# Mutating a minibinder against a Nudix hydrolase domain-containing protein

The target is a Nudix hydrolase domain-containing protein from Thermosyntropha lipolytica.

Target sequence: MLQEKRVVTCFLESGGEILILRRSEQVGSYQGKWAGVSGYIDDTADKQALVEIEEETGLCGEDLRLIKRGKPLATEDEKLNVKWVVHPYLFHIKDRDKIKIDWEHKETKWIDPKEIDNYQTVPMLKETLARVYKS

Starting minibinder: HLEEILEVIEKFVEIYEMIYENGLEEIEERVEEAGGDGKERKKIIEEVKKDMKRLAKKVYRVFQHELDDILPGAGKLANIYYNYFLRKVQ

The predicted pose of the binder on its target:
Amino acid sequence: MLQEKRVVTCFLESGGEILILRRSEQVGSYQGKWAGVSGYIDDTADKQALVEIEEETGLCGEDLRLIKRGKPLATEDEKLNVKWVVHPYLFHIKDRDKIKIDWEHKETKWIDPKEIDNYQTVPMLKETLARVYKS
Amino acid sequence: HLEEILEVIEKFVEIYEMIYENGLEEIEERVEEAGGDGKERKKIIEEVKKDMKRLAKKVYRVFQHELDDILPGAGKLANIYYNYFLRKVQ
């Protein structure tokens, strides 16, 4: 029986580009894969989205504008024995130079959303992005 | 379970140590760039400590989750290491 885990995945947008972050070897799953800002939901998805953005990038509420809250989607990973329930978000940020990478990530990139297929991502990242970003 | 738990503990202790050492290095670099201005030095130290605490809070939550995945309830051990880190940064 798969363990259900509720997470947020937040895409940060600036100048028509989105932020993707490469997971480090210190994370528990999908090491080396590209993802959005993400983390486990402790209380509500809305609160966790803001918490994760601050913790992973240093940006706080004044730096952010919510553009879209997407419909959650589920994806299963039998090797990890997990069913991910992903709550997607899109935020615009004013100043990409304020971002500070955290310990969970090796690097970051700003990409044209259309190029997401060029990256080895966590499962369903393209589909997750589609919930909040129109090409 | 014990060997798996010890491996996770070792991993996160190393992450805490990395956060602390990177913070000290950042303080040293930015204080050197600021010269002798005592007010600016204090501001730099406060900013870096705040950043270290931000990073440590995420470590604490991930640490809890990874321990609980191995053995439900083991995530409580993460609190000991988090509090030690906070005292060290103080």
């Amino acid at each position: 029986m798969l363990q259900e885990k509720r997470v947020v995945t937040c895409f940060l947008e600036s100048g028509g580009e989105i932020l993707i972050l490469r997971r480090s070897e210190q994370v528990g799953s999908y090491q080396g894969k590209w993802a959005g800002v993400s983390g486990y939901i402790d209380d509500t998805a809305d609160k966790q989205a803001l918490v994760e953005i601050e913790e992973e990038t240093g940006l706080c509420g004044e730096d952010l504008r919510l553009i879209k809250r997407g419909k959650p989607l589920a994806t299963e990973d039998e090797k990890l024995n997990v069913k991910w329930v992903v709550h997607p978000y899109l935020f615009h940020i004013k100043d990409r130079d304020k971002i500070k990478i955290d310990w969970e990530h090796k690097e970051t990139k700003w990409i044209d959303p259309k190029e997401i297929d060029n990256y080895q991502t966590v499962p369903m990242l393209k589909e997750t992005l589609a919930r909040v970003y129109k090409s | 379970h014990l060997e798996e738990i010890l491996e996770v503990i070792e991993k996160f202790v190393e992450i805490y140590e990395m956060i602390y050492e990177n913070g000290l290095e950042e303080i040293e670099e930015r204080v050197e760039e600021a010269g002798g201005d005592g007010k600016e030095r204090k501001k730099i130290i406060e900013e870096v400590k705040k950043d270290m605490k931000r990073l440590a809070k995420k470590v604490y939550r991930v640490f809890q989750h990874e321990l609980d995945d191995i053995l439900p309830g083991a995530g409580k051990l993460a609190n000991i290491y988090y509090n030690y880190f906070l005292r060290k940064v103080q």

Every structure and change in binding described here is a prediction, not a measurement.

## Trial 1: Lys11→His

Changing Lys11 to histidine in the binder's first helix ranks lower than the starting design. The mutation swaps a long, positive side chain for a shorter, mostly neutral ring. Neither version settles into a reliable position on the target, so contacts cannot explain the difference. Lys11 stays.

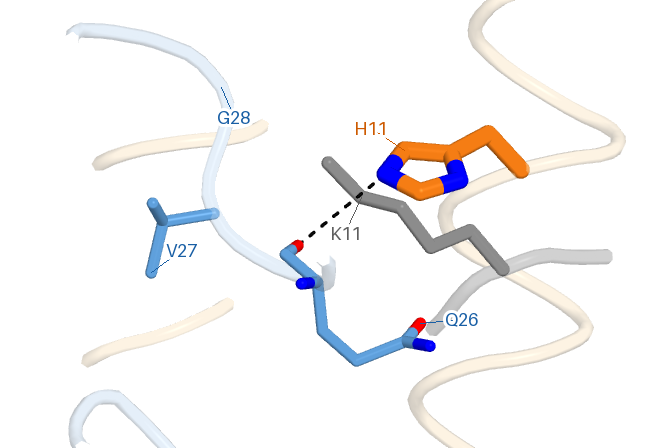
Lys11→His near target Gln26, Val27 and Gly28, with the old side chain in gray, the new one in orange and the target's residues in blue. In every panel, a dashed line is a polar contact in that particular model; a bond that most other predictions lack is treated as absent in the text.

## Trial 2: Phe12→Trp and Leu55→Ile

With Phe12→Trp in the first helix and Leu55→Ile in the second, the design is expected to be a weaker binder. One mutation enlarges an aromatic ring, and the other moves a branch closer to the backbone. The binder's placement remains uncertain, leaving no structural explanation, and both are dropped.

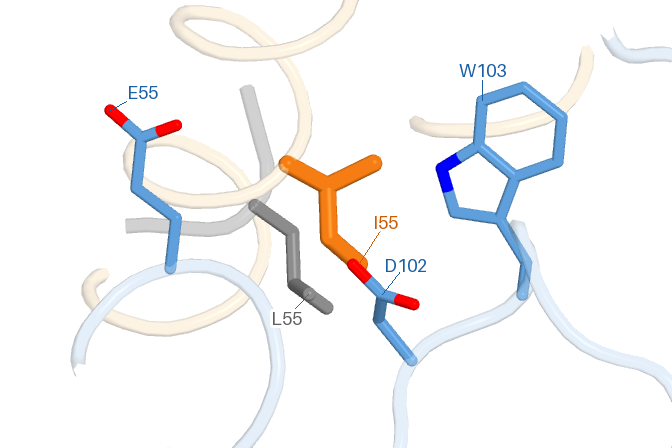
Leu55→Ile beside target Glu55, Asp102 and Trp103.

## Trial 3: Phe63→Met

Phe63→Met, in the second helix, ranks higher and gives the best design so far. The binder now has a discernible position on the target, although Met63 makes no consistent contact with it. The benefit may be indirect, perhaps because a flexible methionine lets the helices fit together differently than a rigid ring does.

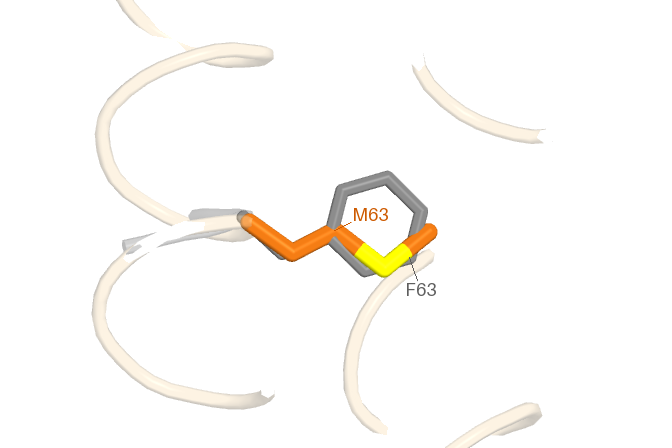
Phe63→Met, with no target residue close enough to be drawn.

## Trial 4: Leu55→Gln and Lys57→Arg

Introducing Leu55→Gln and Lys57→Arg in the second helix is expected to make a stronger binder, and both are carried forward. Leu55 only rests against target Asp102. Gln55 keeps that contact and adds packing on target Trp103, hydrogen bonding to that residue's backbone and also through its own backbone. Lys57 merely grazes target Glu55, whereas Arg57 forms a salt bridge with target Glu54.

Elsewhere, binder Ile19 gains packing on target Trp103, Lys58 on target Glu52, and His65 hydrogen bonds to target Asp42. Binder Lys11 loses its hydrogen bond to the target's Gln26 backbone, and Phe12 leaves Trp103. Both mutations offer plausible polar gains, but their shares cannot be separated.

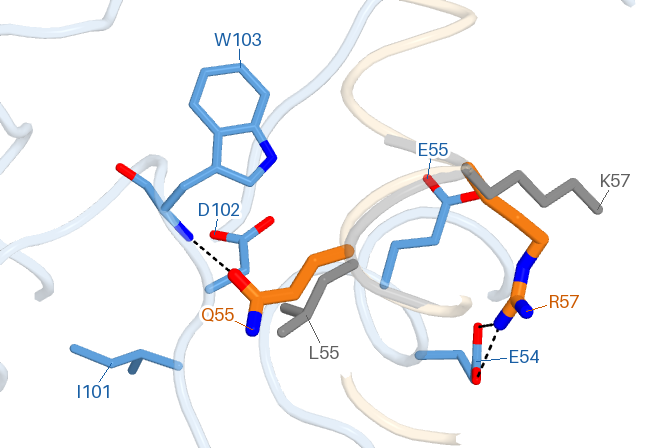
Leu55→Gln and Lys57→Arg with target Glu54, Glu55, Asp102 and Trp103.

## Trial 5: Ile15→Leu and Asp51→Glu

The combination of Ile15→Leu in the first helix and Asp51→Glu in the second ranks far lower and is discarded. Leu15 lies against target Gln26 and Trp103, as isoleucine does. Asp51, however, packs against target Lys100 and forms a salt bridge with it, while the longer Glu51 hardly reaches it despite having the same charge.

Binder Met18 and Ile19 also lose their packing on target Trp103, and Gln55 loses its hydrogen bond to that residue's backbone. Either mutation could have shifted the fit, so conservative substitutions are not necessarily harmless.

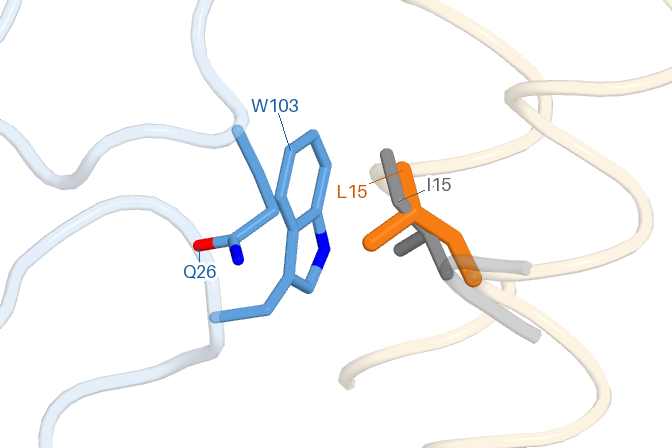
Ile15→Leu beside target Gln26 and Trp103.

## Trial 6: Lys11→His and Val59→Ala

Lys11→His, now paired with Val59→Ala in the second helix, ranks higher, and this becomes the best design so far. Lys11 only brushes target Gln26 and Gly28, but His11 packs on Gln26 and hydrogen bonds to its backbone. Ala59 still touches target Trp103 with a smaller side chain. Binder Phe12 regains contact with that tryptophan, while Lys58 loses it.

Alanine may leave the large ring more room to settle between the helices. The same histidine ranks lower in trial 1, so either its value depends on the surrounding sequence or alanine supplies the gain.

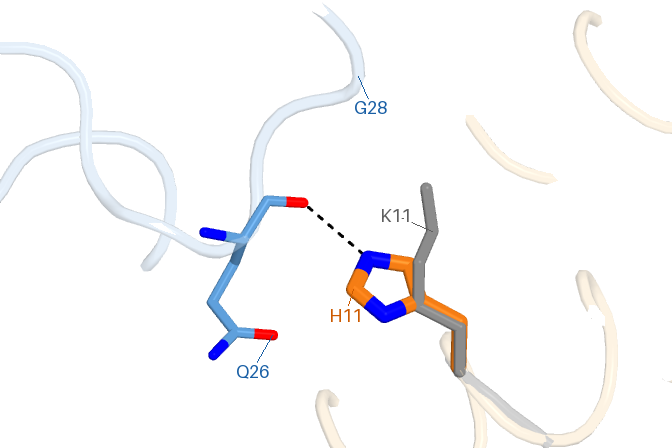
Lys11→His near target Gln26 and Gly28.

## Trial 7: Ile19→Val, Tyr60→Lys and Gln64→Ala

A design carrying Ile19→Val, Tyr60→Lys and Gln64→Ala is expected to be a stronger binder, and all three are kept. In the first helix, the smaller Val19 preserves packing on target Trp103. Positions 60 and 64, in the second helix, have no lasting contact with the target before or after.

The contacts therefore do not explain the gain. Alanine favors helices, and an added lysine could complement the acidic target from a distance, but neither effect is tested alone.

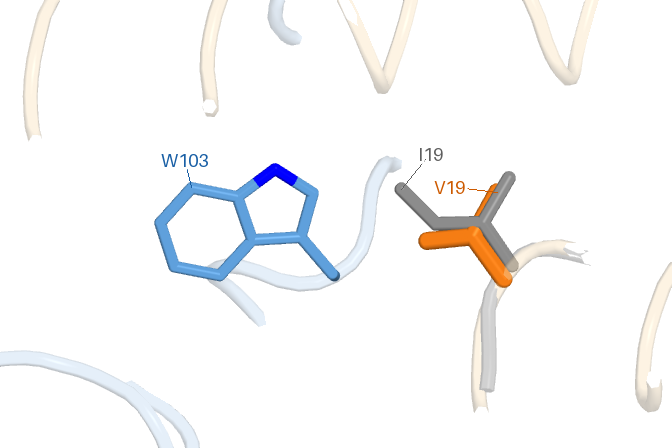
Ile19→Val next to target Trp103.

## Trial 8: Asp51→Gln, Gln55→Asn and Lys58→Glu

Together, Asp51→Gln, Gln55→Asn and Lys58→Glu rank far below the best design so far, and none is kept. Binder Lys58 forms salt bridges with target Glu52, Glu56 and Glu104 and hydrogen bonds to the backbone of target Ser38. Glu58 instead puts a negative charge close to those glutamates and to target Glu55 and Asp102, where repulsion is likely.

Neutral Gln51 gives up the salt bridge to target Lys100. The shorter Asn55 keeps its packing and the hydrogen bond from its own backbone, but loses the one to the target's Trp103 backbone. Binder Arg61 also parts from target Asp42. The charge reversal is the obvious suspect, though every mutation removes something.

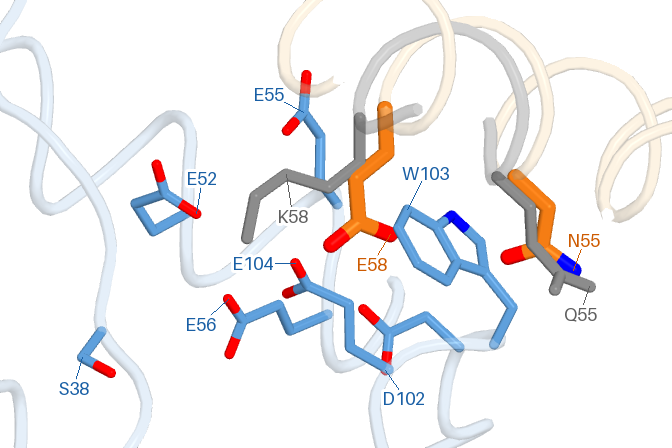
Lys58→Glu and Gln55→Asn among target Ser38, Glu52, Glu56, Trp103 and Glu104.

## Trial 9: Arg54→Lys and Arg57→Asn

A much weaker binder is expected from Arg54→Lys with Arg57→Asn, so both arginines stay. In the second helix, Arg54 lies against target Glu54, Glu55 and Gly58 and hydrogen bonds to the backbones of target Glu55 and Lys100. Lys54 retains only the packing on Glu55. This suggests that positive charge cannot stand in for arginine's broad guanidinium group, which donates hydrogen bonds in several directions.

Asn57 loses the salt bridge to target Glu54, which may also contribute. Binder Phe12 and Asp51 lose their packing on target Trp103 and Lys100, respectively.

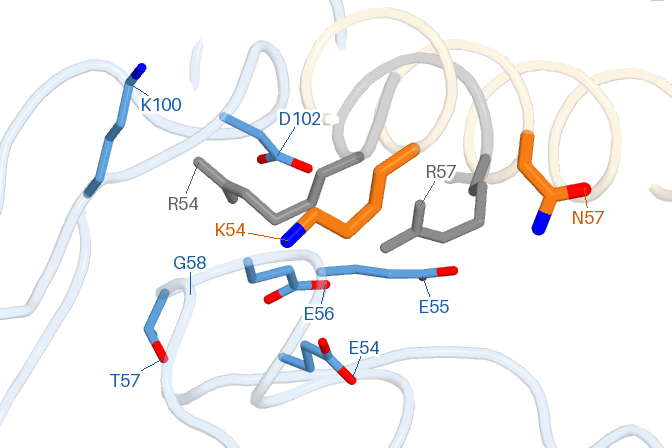
Arg54→Lys and Arg57→Asn with target Glu54, Glu55, Gly58 and Lys100.

## Trial 10: Arg54→Ile and Glu66→Gln

Arg54→Ile plus Glu66→Gln ranks much lower, and the pair is set aside. Ile54 still packs on target Glu54 and Glu55, but its hydrocarbon side chain cannot make arginine's hydrogen bonds. Binder position 66 only skims target Gly28 in either form, which makes position 54 the likelier cause.

Binder Arg57 gains a salt bridge with target Glu55, but the first helix loosens: Phe12 leaves target Trp103, and Ile15 and Met18 leave target Gln26.

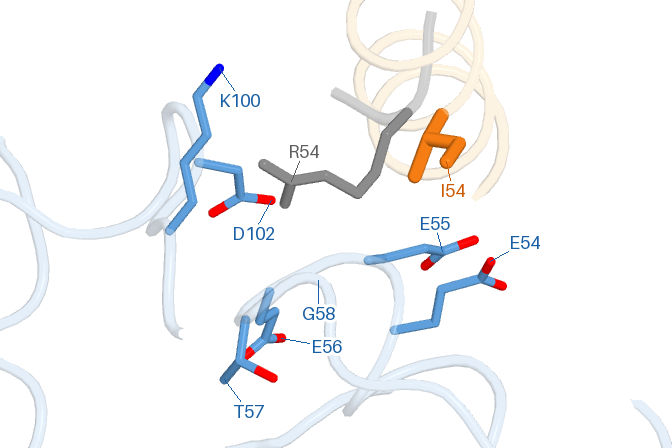
Arg54→Ile near target Glu54, Glu55, Gly58 and Lys100.

## Trial 11: Ile15→Val and Arg54→His

With Ile15→Val and Arg54→His, the design is expected to be a far weaker binder, and neither mutation is retained. Val15 keeps the contacts with target Gln26 and Trp103. His54 has no stable contact with the target, probably because it lacks arginine's reach.

As in trial 9, binder Phe12 and Asp51 lose their packing. The recurring losses suggest that Arg54 helps hold the wider interface in place, although it is never changed alone.

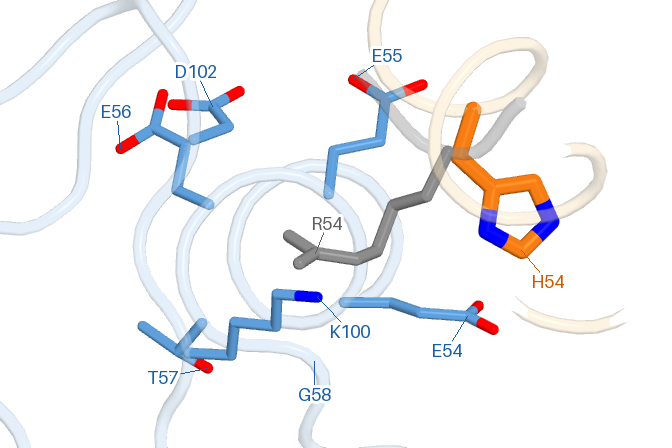
Arg54→His near target Glu54, Glu55, Gly58 and Lys100.

## Trial 12: His11→Gln, Lys58→Arg and Ala59→Pro

The design with His11→Gln, Lys58→Arg and Ala59→Pro ranks far lower and is dropped. It has no dependable placement, so new contacts cannot be compared with those of His11 on target Gln26, Lys58 among the target's glutamates, or Ala59 on target Trp103.

Proline lacks the backbone hydrogen a helix needs and may distort the second helix. With it present, the trial says little about whether Gln11 or Arg58 would be tolerated.

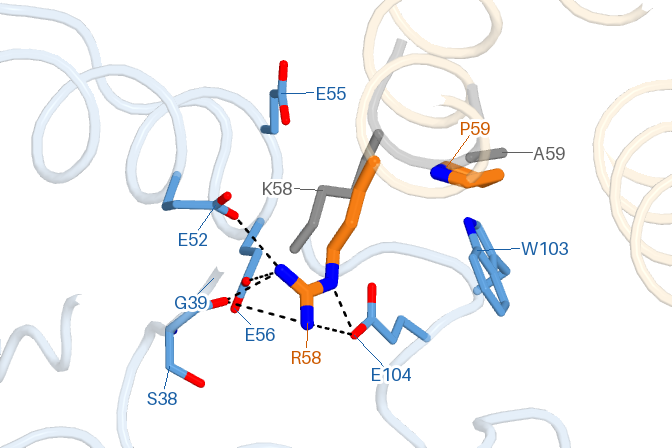
Lys58→Arg and Ala59→Pro with target Ser38, Glu52, Glu56, Trp103 and Glu104.

## Trial 13: Val19→Ile and Arg57→Lys

Restoring two starting residues, through Val19→Ile and Arg57→Lys, ranks lower, so Val19 and Arg57 remain. Either side chain at position 19 packs on target Trp103. Lys57 gives up the salt bridge to target Glu54 and makes only glancing contact with target Glu55. This agrees with trial 4 in pointing to arginine at 57, though the extra bulk at 19 could matter too.

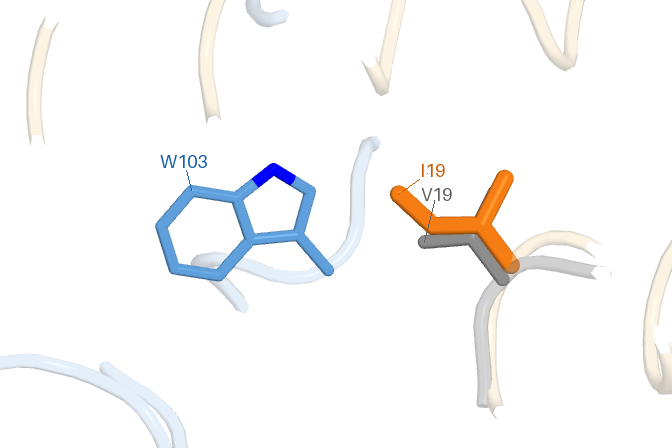
Val19→Ile next to target Trp103.

## Trial 14: Ala59→Ser

On its own, Ala59→Ser is expected to give a weaker binder, and alanine is retained. Ser59 replaces packing on target Trp103 with a hydrogen bond to it. Meanwhile, binder Met18 and Val19 lose contact with the tryptophan, and Met18 also leaves target Gln26.

The hydroxyl may hold the ring in a position that suits its nonpolar neighbors less well. A new hydrogen bond need not repay the packing it displaces.

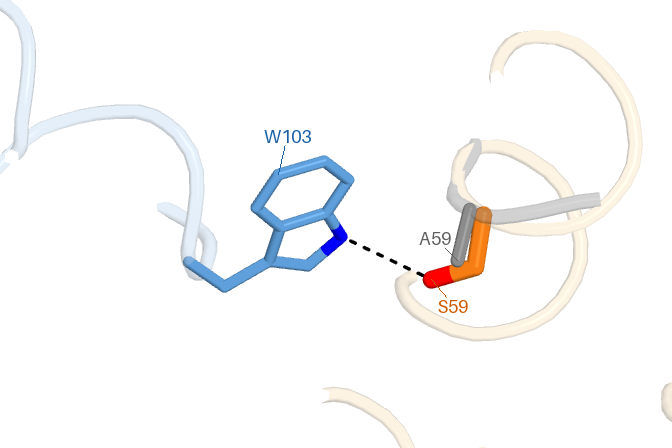
Ala59→Ser next to target Trp103.

## Trial 15: Arg54→Tyr and Arg61→Tyr

Making both Arg54→Tyr and Arg61→Tyr ranks much lower, and the best design so far is unchanged. Besides Arg54 and its hydrogen bonds, the binder gives up Arg61, which forms salt bridges with target Asp42, Glu52 and Glu55. The mutant cannot be placed reliably on the target. Bulky, neutral rings are probably poor substitutes for positive side chains on this acidic surface.

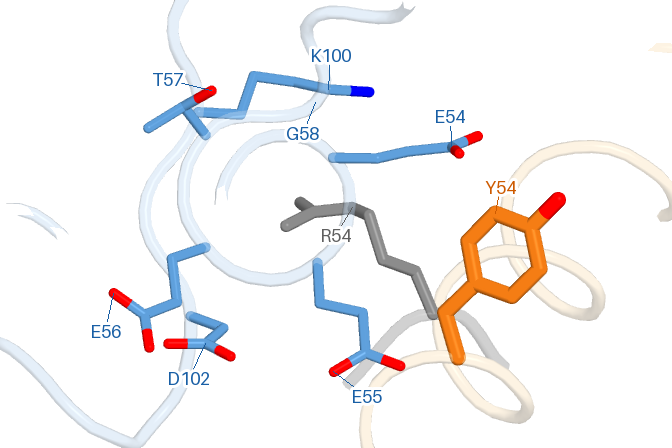
Arg54→Tyr near target Glu54, Glu55, Gly58 and Lys100.

## Trial 16: Ile15→Ser and Lys58→Pro

Ile15→Ser with Lys58→Pro is expected to make a much weaker binder, and both are rejected. Again, no trustworthy placement emerges. Serine removes most of the side chain that packs on target Gln26 and Trp103. Proline removes the charge that pairs with the target's glutamates and may also bend the helix. Either could account for the result.

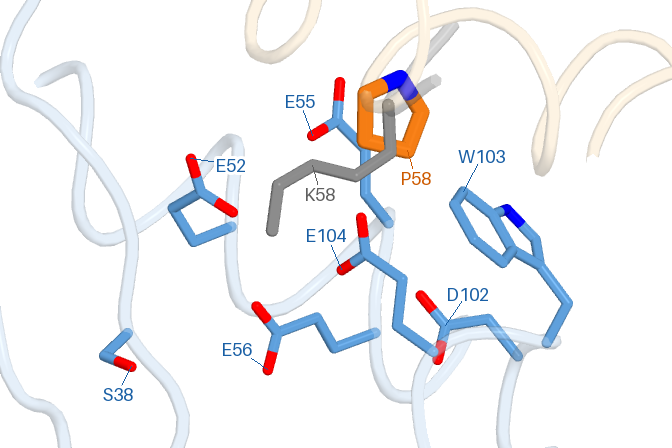
Lys58→Pro among target Ser38, Glu52, Glu56, Trp103 and Glu104.

## The final design

The best design overall comes from trial 7. It carries Lys11→His, Ile19→Val, Leu55→Gln, Lys57→Arg, Val59→Ala, Tyr60→Lys, Phe63→Met and Gln64→Ala. It ranks far higher than the start, and its interface is predicted with confidence.

Final sequence: HLEEILEVIEHFVEIYEMVYENGLEEIEERVEEAGGDGKERKKIIEEVKKDMKRQARKAKRVMAHELDDILPGAGKLANIYYNYFLRKVQ

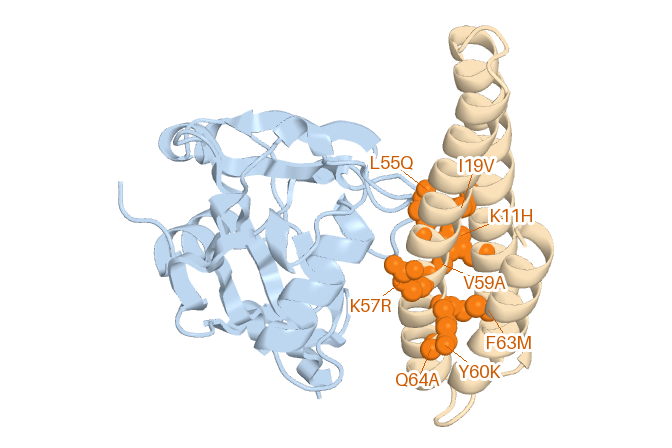
The whole final complex, with the target in pale blue, the binder in pale orange and side chains that differ from the start as orange spheres.

## What this target wants from a binder

The predictions favor nonpolar side chains around the target's loop residue Trp103, supplied by binder Phe12, Ile15, Met18, Val19, Ala59 and Val62. Position 59 appears best kept small and nonpolar. Beside this cluster, binder Gln55 hydrogen bonds to the Trp103 backbone, and His11 to the backbone of target Gln26.

They also favor long, positive side chains along the second helix, facing the target's acidic residues. Binder Arg57 pairs with target Glu54, Lys58 with Glu52, Glu56 and Glu104, and Arg61 with Asp42, Glu52 and Glu55. Position 54 seems to need arginine in particular, for its reach and its hydrogen bonds to the target's backbone. Around the edges, binder Asp51 and Glu26 pair with target Lys100, Asp69 pairs with target Lys5, and His65 rests on target Tyr40.

The predictions argue against serine at binder position 59. On the evidence of combined mutations, they also discourage replacing Arg54 or Asp51, putting negative charge at 58, and placing proline in the second helix.